The target was a DUF1508 domain-containing protein from Roseobacteraceae.

Target sequence: MDGAAKVVDSSLSQAVYVDGFVFDVFIYRLDGDATWTLEVVDEVGGAHIWTTDFASDLDALAAAQTAIRKVGPVAFMSDDGEPTAS

Starting nanobody binder, numbered sequentially along the chain: EVQLVESGGGVVQPGGSLRLSCAASGFAIVISGMEWVRQAPGKGPEWVSSIIGYRGTILYADSVKGRFTISRDNSKNTLYLQMNSLRPEDTALYYCARGKKTGIRYTPGAFDYSSQGTLVTVSS

All structures and changes in binding were computed predictions, not measurements.

The first variant made four edits in the binder's CDR3 loop: T102→I, G103→D, I104→G and R105→I. The old residues had no assignable contacts, since the starting design could not be placed reliably on the target. Probably, by the prediction, these edits left the binder binding less tightly. The variant could not be placed either, so contacts offered no explanation. The starting design remained the incumbent, the best design so far.

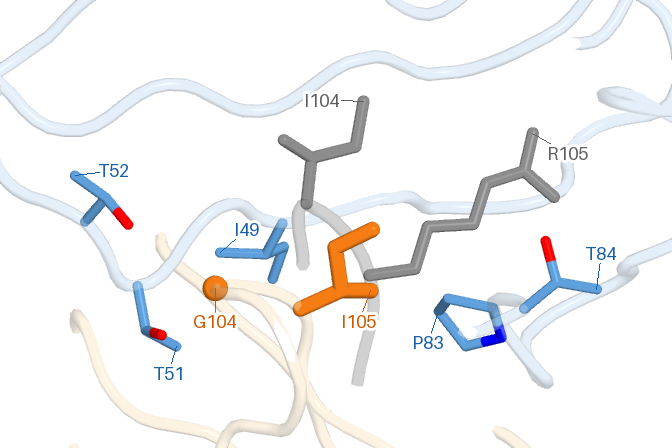
R105→I and I104→G near target I49, T51, T52, P83 and T84, with the old binder overlaid on the new pose (old side chains gray, new ones orange, target residues blue). Throughout, dashed lines are the polar contacts of just the one model drawn; some don't hold up in repeat predictions, and the text doesn't count them.

T57→D put a negative charge in CDR2, replacing a threonine with no known partner. Against the target, this variant was predicted to perform worse than the incumbent. No dependable pose emerged to show why, and T57 stayed.

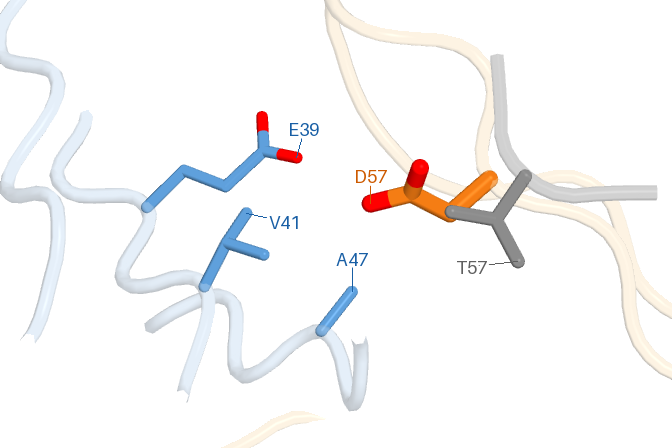
T57→D, with target E39, V41 and A47.

F27→N, Y54→F, R55→L and G103→A altered all three binder loops, at residues whose contacts were likewise unresolved. Predicted binding went down. With the pose still uncertain and four edits made together, the loss could not be traced to any one of them.

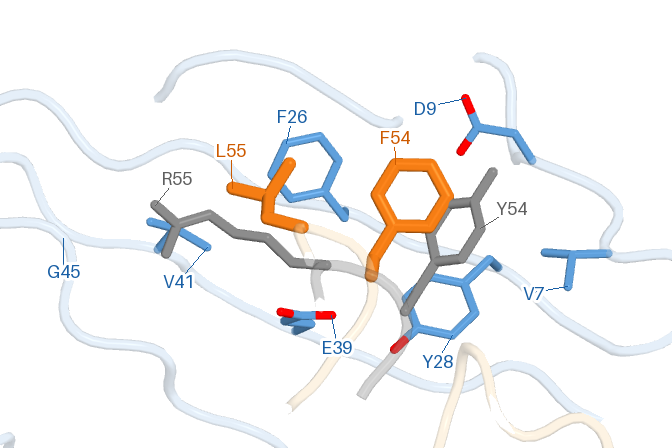
Y54→F and R55→L, with target V7, D9, F26, Y28, E39 and V41.

Y106→I exchanged a CDR3 aromatic of unknown contacts for a smaller, branched side chain. Binding-wise, the variant was about unchanged in the prediction. The new isoleucine only grazed target A47, perhaps too lightly to matter, and the edit was not kept.

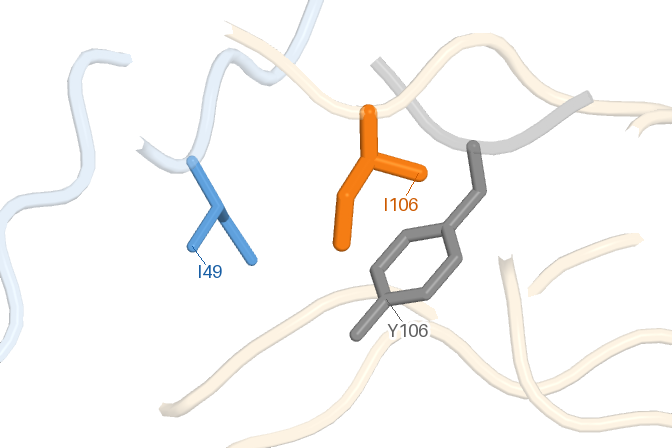
Y106→I beside target I49.

Next came I52→L and R55→Q in CDR2, with I104→L and T107→I in CDR3, again at positions without established contacts. These edits probably left the binder holding the target more tightly, as modelled, and the variant became the incumbent. There was now an interface to read. Binder L52 lay against target A47, and binder Q55 against target F26, E39 and V41. Binder L104 touched target W50 and formed a backbone-to-backbone hydrogen bond with target T51, while binder I107 met target G81. Engaging both loops at once may have settled the binder's orientation, though no single edit could be credited.

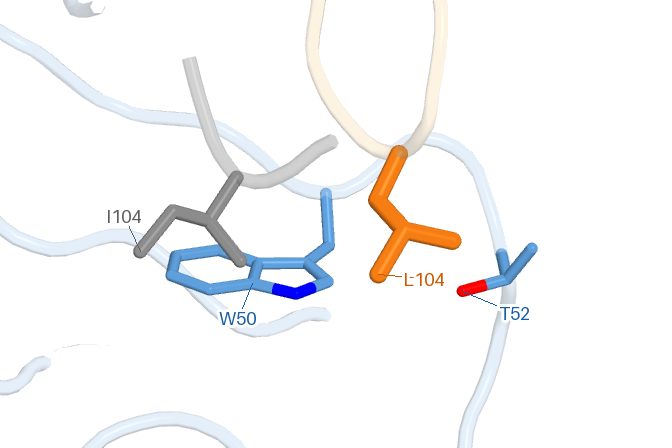
I104→L near target W50 and T52, with the old binder overlaid on the new pose.

L59→F enlarged a binder residue that had no consistent contact with the target. Against the target, the variant was computed to perform worse than the incumbent, and it lost the defined pose. The rigid ring may have been hard to accommodate, but no contact demonstrated this. L59 was retained.

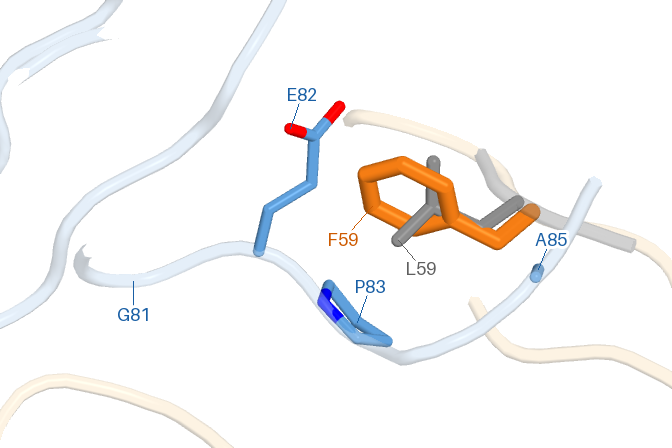
L59→F, with target G81, E82, P83 and A85.

Q55→R and L104→G were tried together. The glutamine had rested on target F26, E39 and V41, and the leucine on target W50, with its backbone bonded to target T51. Predicted binding went down sharply, and the binder no longer had a reliable placement. Arginine may have been too long for the glutamine's site despite the nearby acid, while glycine removed a side chain and could have loosened CDR3. The two effects could not be separated.

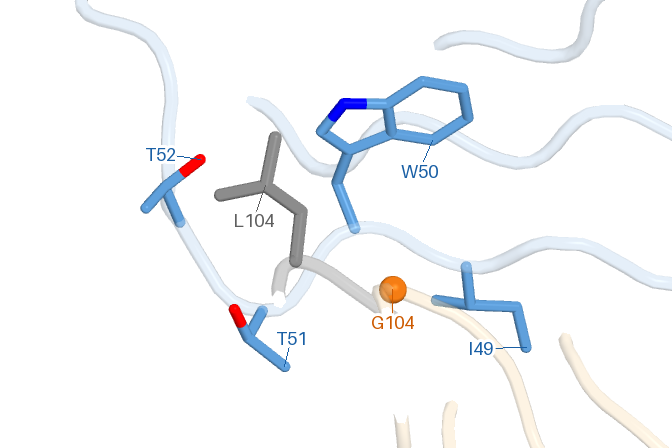
L104→G, with target I49, W50, T51 and T52.

Q55→R was then paired with R105→G. Binder Q55 had the same partners as before. Binder R105 had lain across target I49, W50 and F76, hydrogen-bonded to target H48, and held target D79 by a salt bridge and a hydrogen bond to its backbone. Binding-wise, the variant was predicted to be impaired. No clear pose remained. Stripping away so well connected a side chain was a plausible cause, but so was the return of arginine at 55, and neither edit was kept.

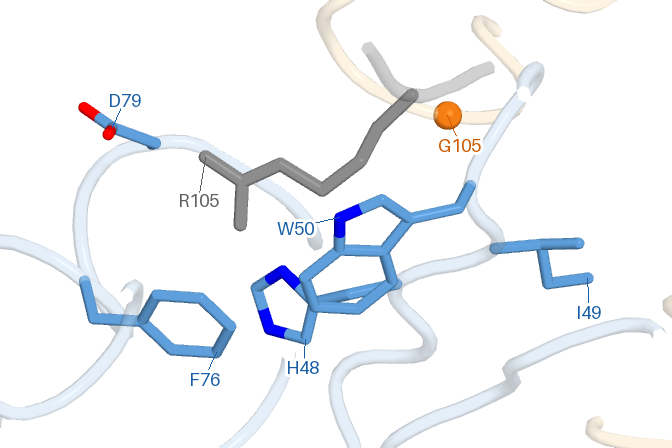
R105→G, with target H48, I49, W50, F76 and D79.

V30→P replaced a CDR1 valine that sat against target V7. Probably, the edit left the binder binding far less tightly, according to the prediction. The variant had no trustworthy pose and was dropped. Proline restricts the backbone and lacks an amide hydrogen, so it may have distorted the loop as well as disturbing a hydrophobic contact.

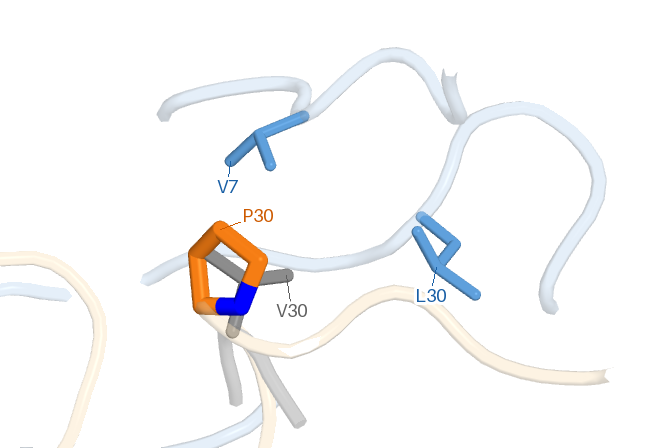
V30→P, with target V7 and L30.

R105→Y changed only the arginine that had reached target H48, I49, W50, F76 and D79. Against the target, this variant was predicted to perform better than the incumbent, and it took over. The tyrosine nestled against target H48, I49 and W50, and the backbone of binder L104 gained a further hydrogen bond to target T51. The salt bridge thus appeared dispensable. A ring probably suited this largely aromatic and hydrophobic patch better than a flexible, charged chain did.

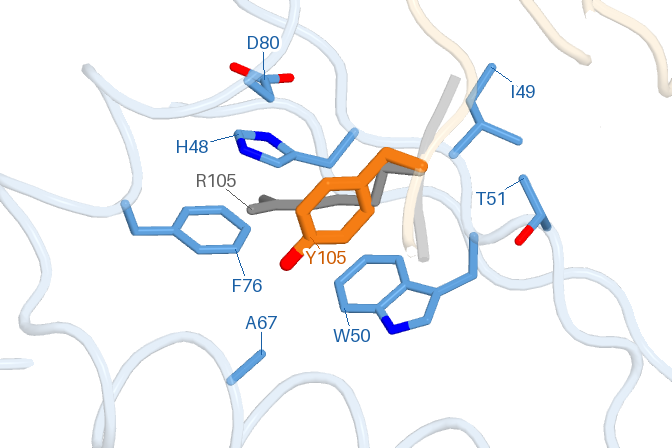
R105→Y, with target H48, I49, W50, T51, A67 and F76.

Y106→I was tried again, now on a tyrosine that leaned on target I49 and shared a backbone-to-backbone hydrogen bond with it. Predicted binding went up, and the edit was carried forward. Isoleucine made the same contacts, so these alone did not explain the gain. Beta-branched residues favor an extended backbone, which may have steadied the pairing with the target strand. The same edit had been roughly neutral in the starting design, a reminder that an edit's value depends on its surroundings.

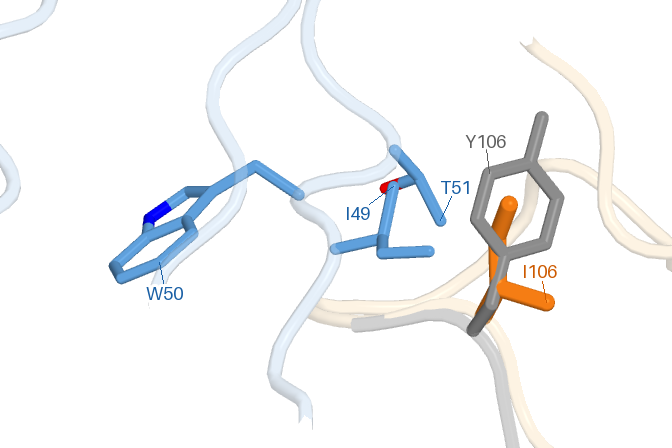
Y106→I, with target I49, W50 and T51.

The next variant combined Y54→F, L59→V, G103→A and I106→R. Binder Y54 had touched target V7 and Y28, with backbone hydrogen bonds to target Y28 and E39, while binder L59 had merely brushed target E82 and P83. The backbone of binder G103 had bonded to target T51, and binder I106 had paired with target I49. Binding-wise, the variant was severely impaired in the prediction, and its placement became uncertain. A charge beside hydrophobic I49 was one suspect, and the loss of glycine's backbone freedom another, but nothing was isolated. All four edits were discarded.

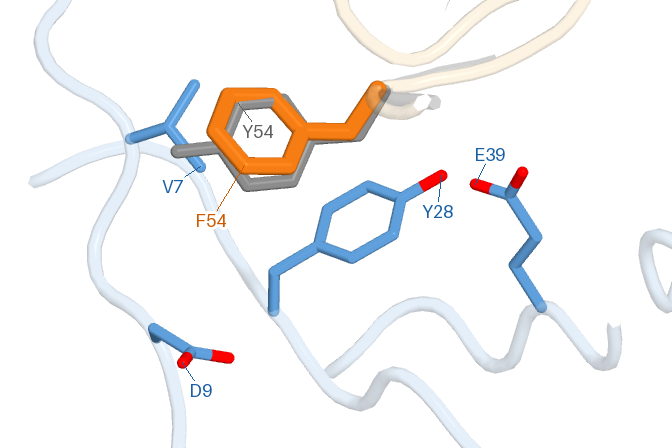
Y54→F, with target V7, D9, Y28 and E39.

L52→I restored the starting residue where the leucine by now only skimmed target E39 and I49. The edit probably left the binder less tightly bound, as computed, so L52 stayed. Isoleucine actually made firmer contact with target I49, which did not account for the loss. Branching closer to the backbone may have been awkward for the shape of CDR2.

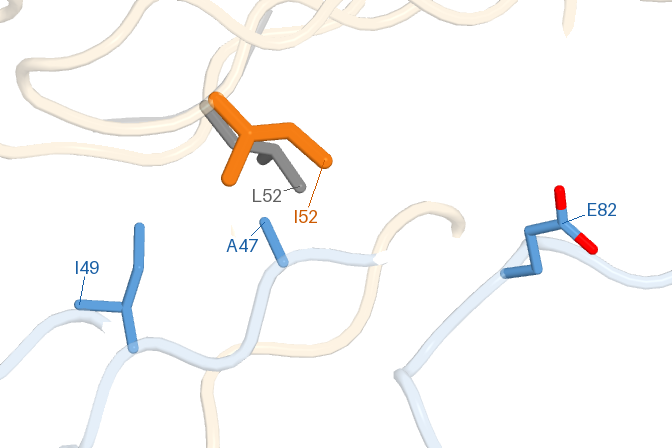
L52→I, with target A47, I49 and E82.

Y54→W came with K100→E. The tyrosine had covered target V7 and Y28, whereas the lysine had scarcely reached target T51. Predicted binding went up, making this variant the incumbent. Tryptophan kept the tyrosine's contacts, including the backbone hydrogen bonds to target Y28 and E39, and extended onto target D9 and F26. Binder E100 remained at the fringe. The broader ring was the likelier source of the gain, although the charge reversal could have contributed.

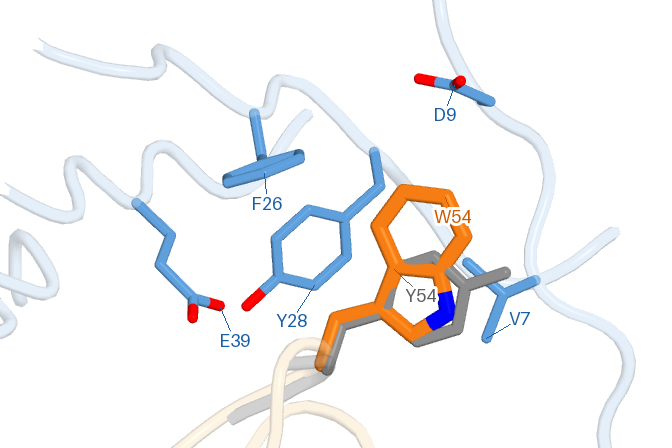
Y54→W, with target V7, D9, F26, Y28 and E39.

W54→Y and L104→G edited the tryptophan spanning target V7, D9, F26 and Y28, and the leucine whose backbone bonded to target T51. Binding-wise, the variant was modelled as impaired, and it was set aside. Tyrosine gave up target D9 and F26. Glycine preserved the backbone hydrogen bonds, but binder K101 lost its contact with target T51. The smaller ring, a more mobile CDR3, or both could have been responsible.

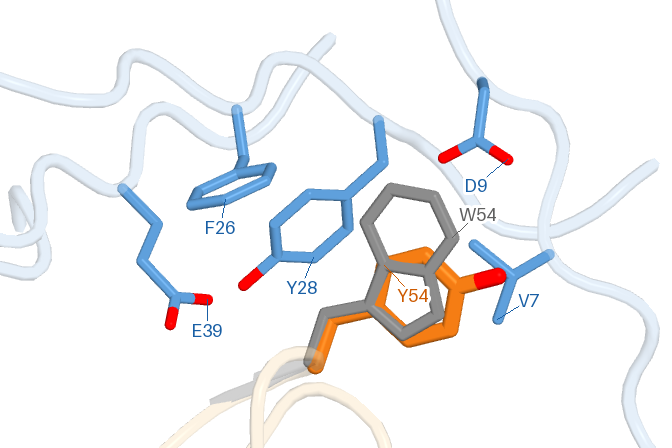
W54→Y, with target V7, D9, F26, Y28 and E39.

W54→F and G109→V changed that same tryptophan and a CDR3 glycine with no lasting target contact. Probably, going by the prediction, they left the binder binding much less tightly. Phenylalanine kept target V7, Y28 and the backbone hydrogen bonds, but lost target D9 and F26. Binder V109 found no steady partner, although binder I107 picked up target P83. Reduced aromatic coverage again fitted a loss, and valine may also have strained the loop, so the size of the drop could not be assigned to either edit.

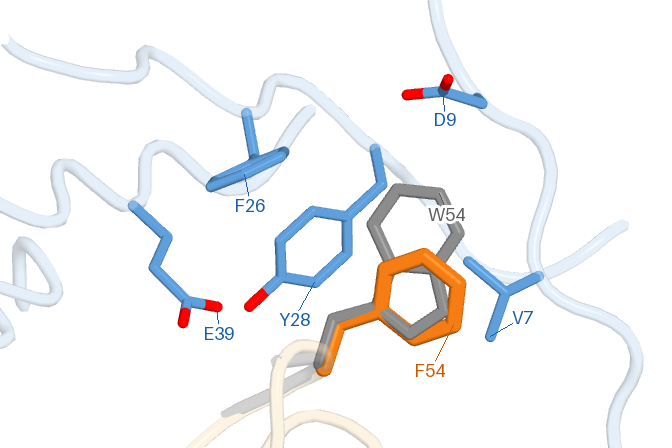
W54→F, with target V7, D9, F26, Y28 and E39.

The best design overall was the variant that introduced Y54→W and K100→E, which also carried I52→L, R55→Q, I104→L, R105→Y, Y106→I and T107→I. It was predicted to bind far better than the starting design, through a confidently modelled interface.

Final sequence: EVQLVESGGGVVQPGGSLRLSCAASGFAIVISGMEWVRQAPGKGPEWVSSILGWQGTILYADSVKGRFTISRDNSKNTLYLQMNSLRPEDTALYYCARGEKTGLYIIPGAFDYSSQGTLVTVSS

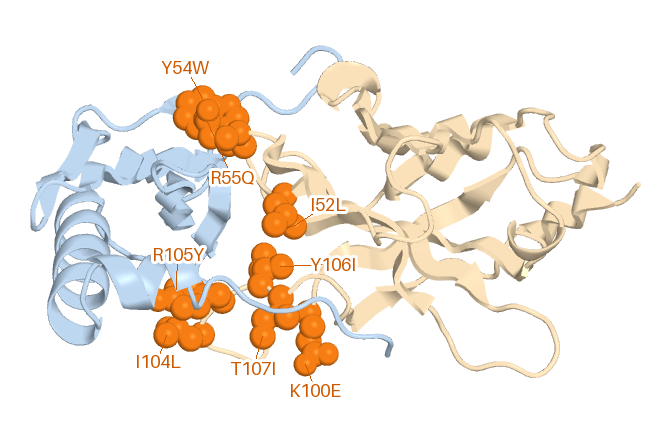
The whole final complex, with the target pale blue, the binder pale orange and side chains that differ from the start as orange spheres.

The predictions favored a binder that held this target in two main places. In CDR3, the backbone of binder G103, L104 and I106 hydrogen-bonded along target T51 and I49. That stretch did best with leucine at 104, an aromatic tyrosine at 105 against target H48, I49 and W50, and a beta-branched hydrophobic residue at 106. In CDR2, the preferred combination was a broad tryptophan at 54 over target V7, D9, F26 and Y28, a neutral glutamine at 55 against target F26, E39 and V41, and leucine rather than isoleucine at 52. The nonpolar binder residues A28, V30 and I31 added support on the patch formed by target V7, Y28 and L30.

The predictions disfavored proline at binder position 30, phenylalanine at 59 and, in the starting design, aspartate at 57, each tested alone. On the weaker evidence of combined edits, they also argued against arginine at 55 or 106, glycine at 104 or 105, smaller rings at 54, and replacing the glycines at 103 and 109.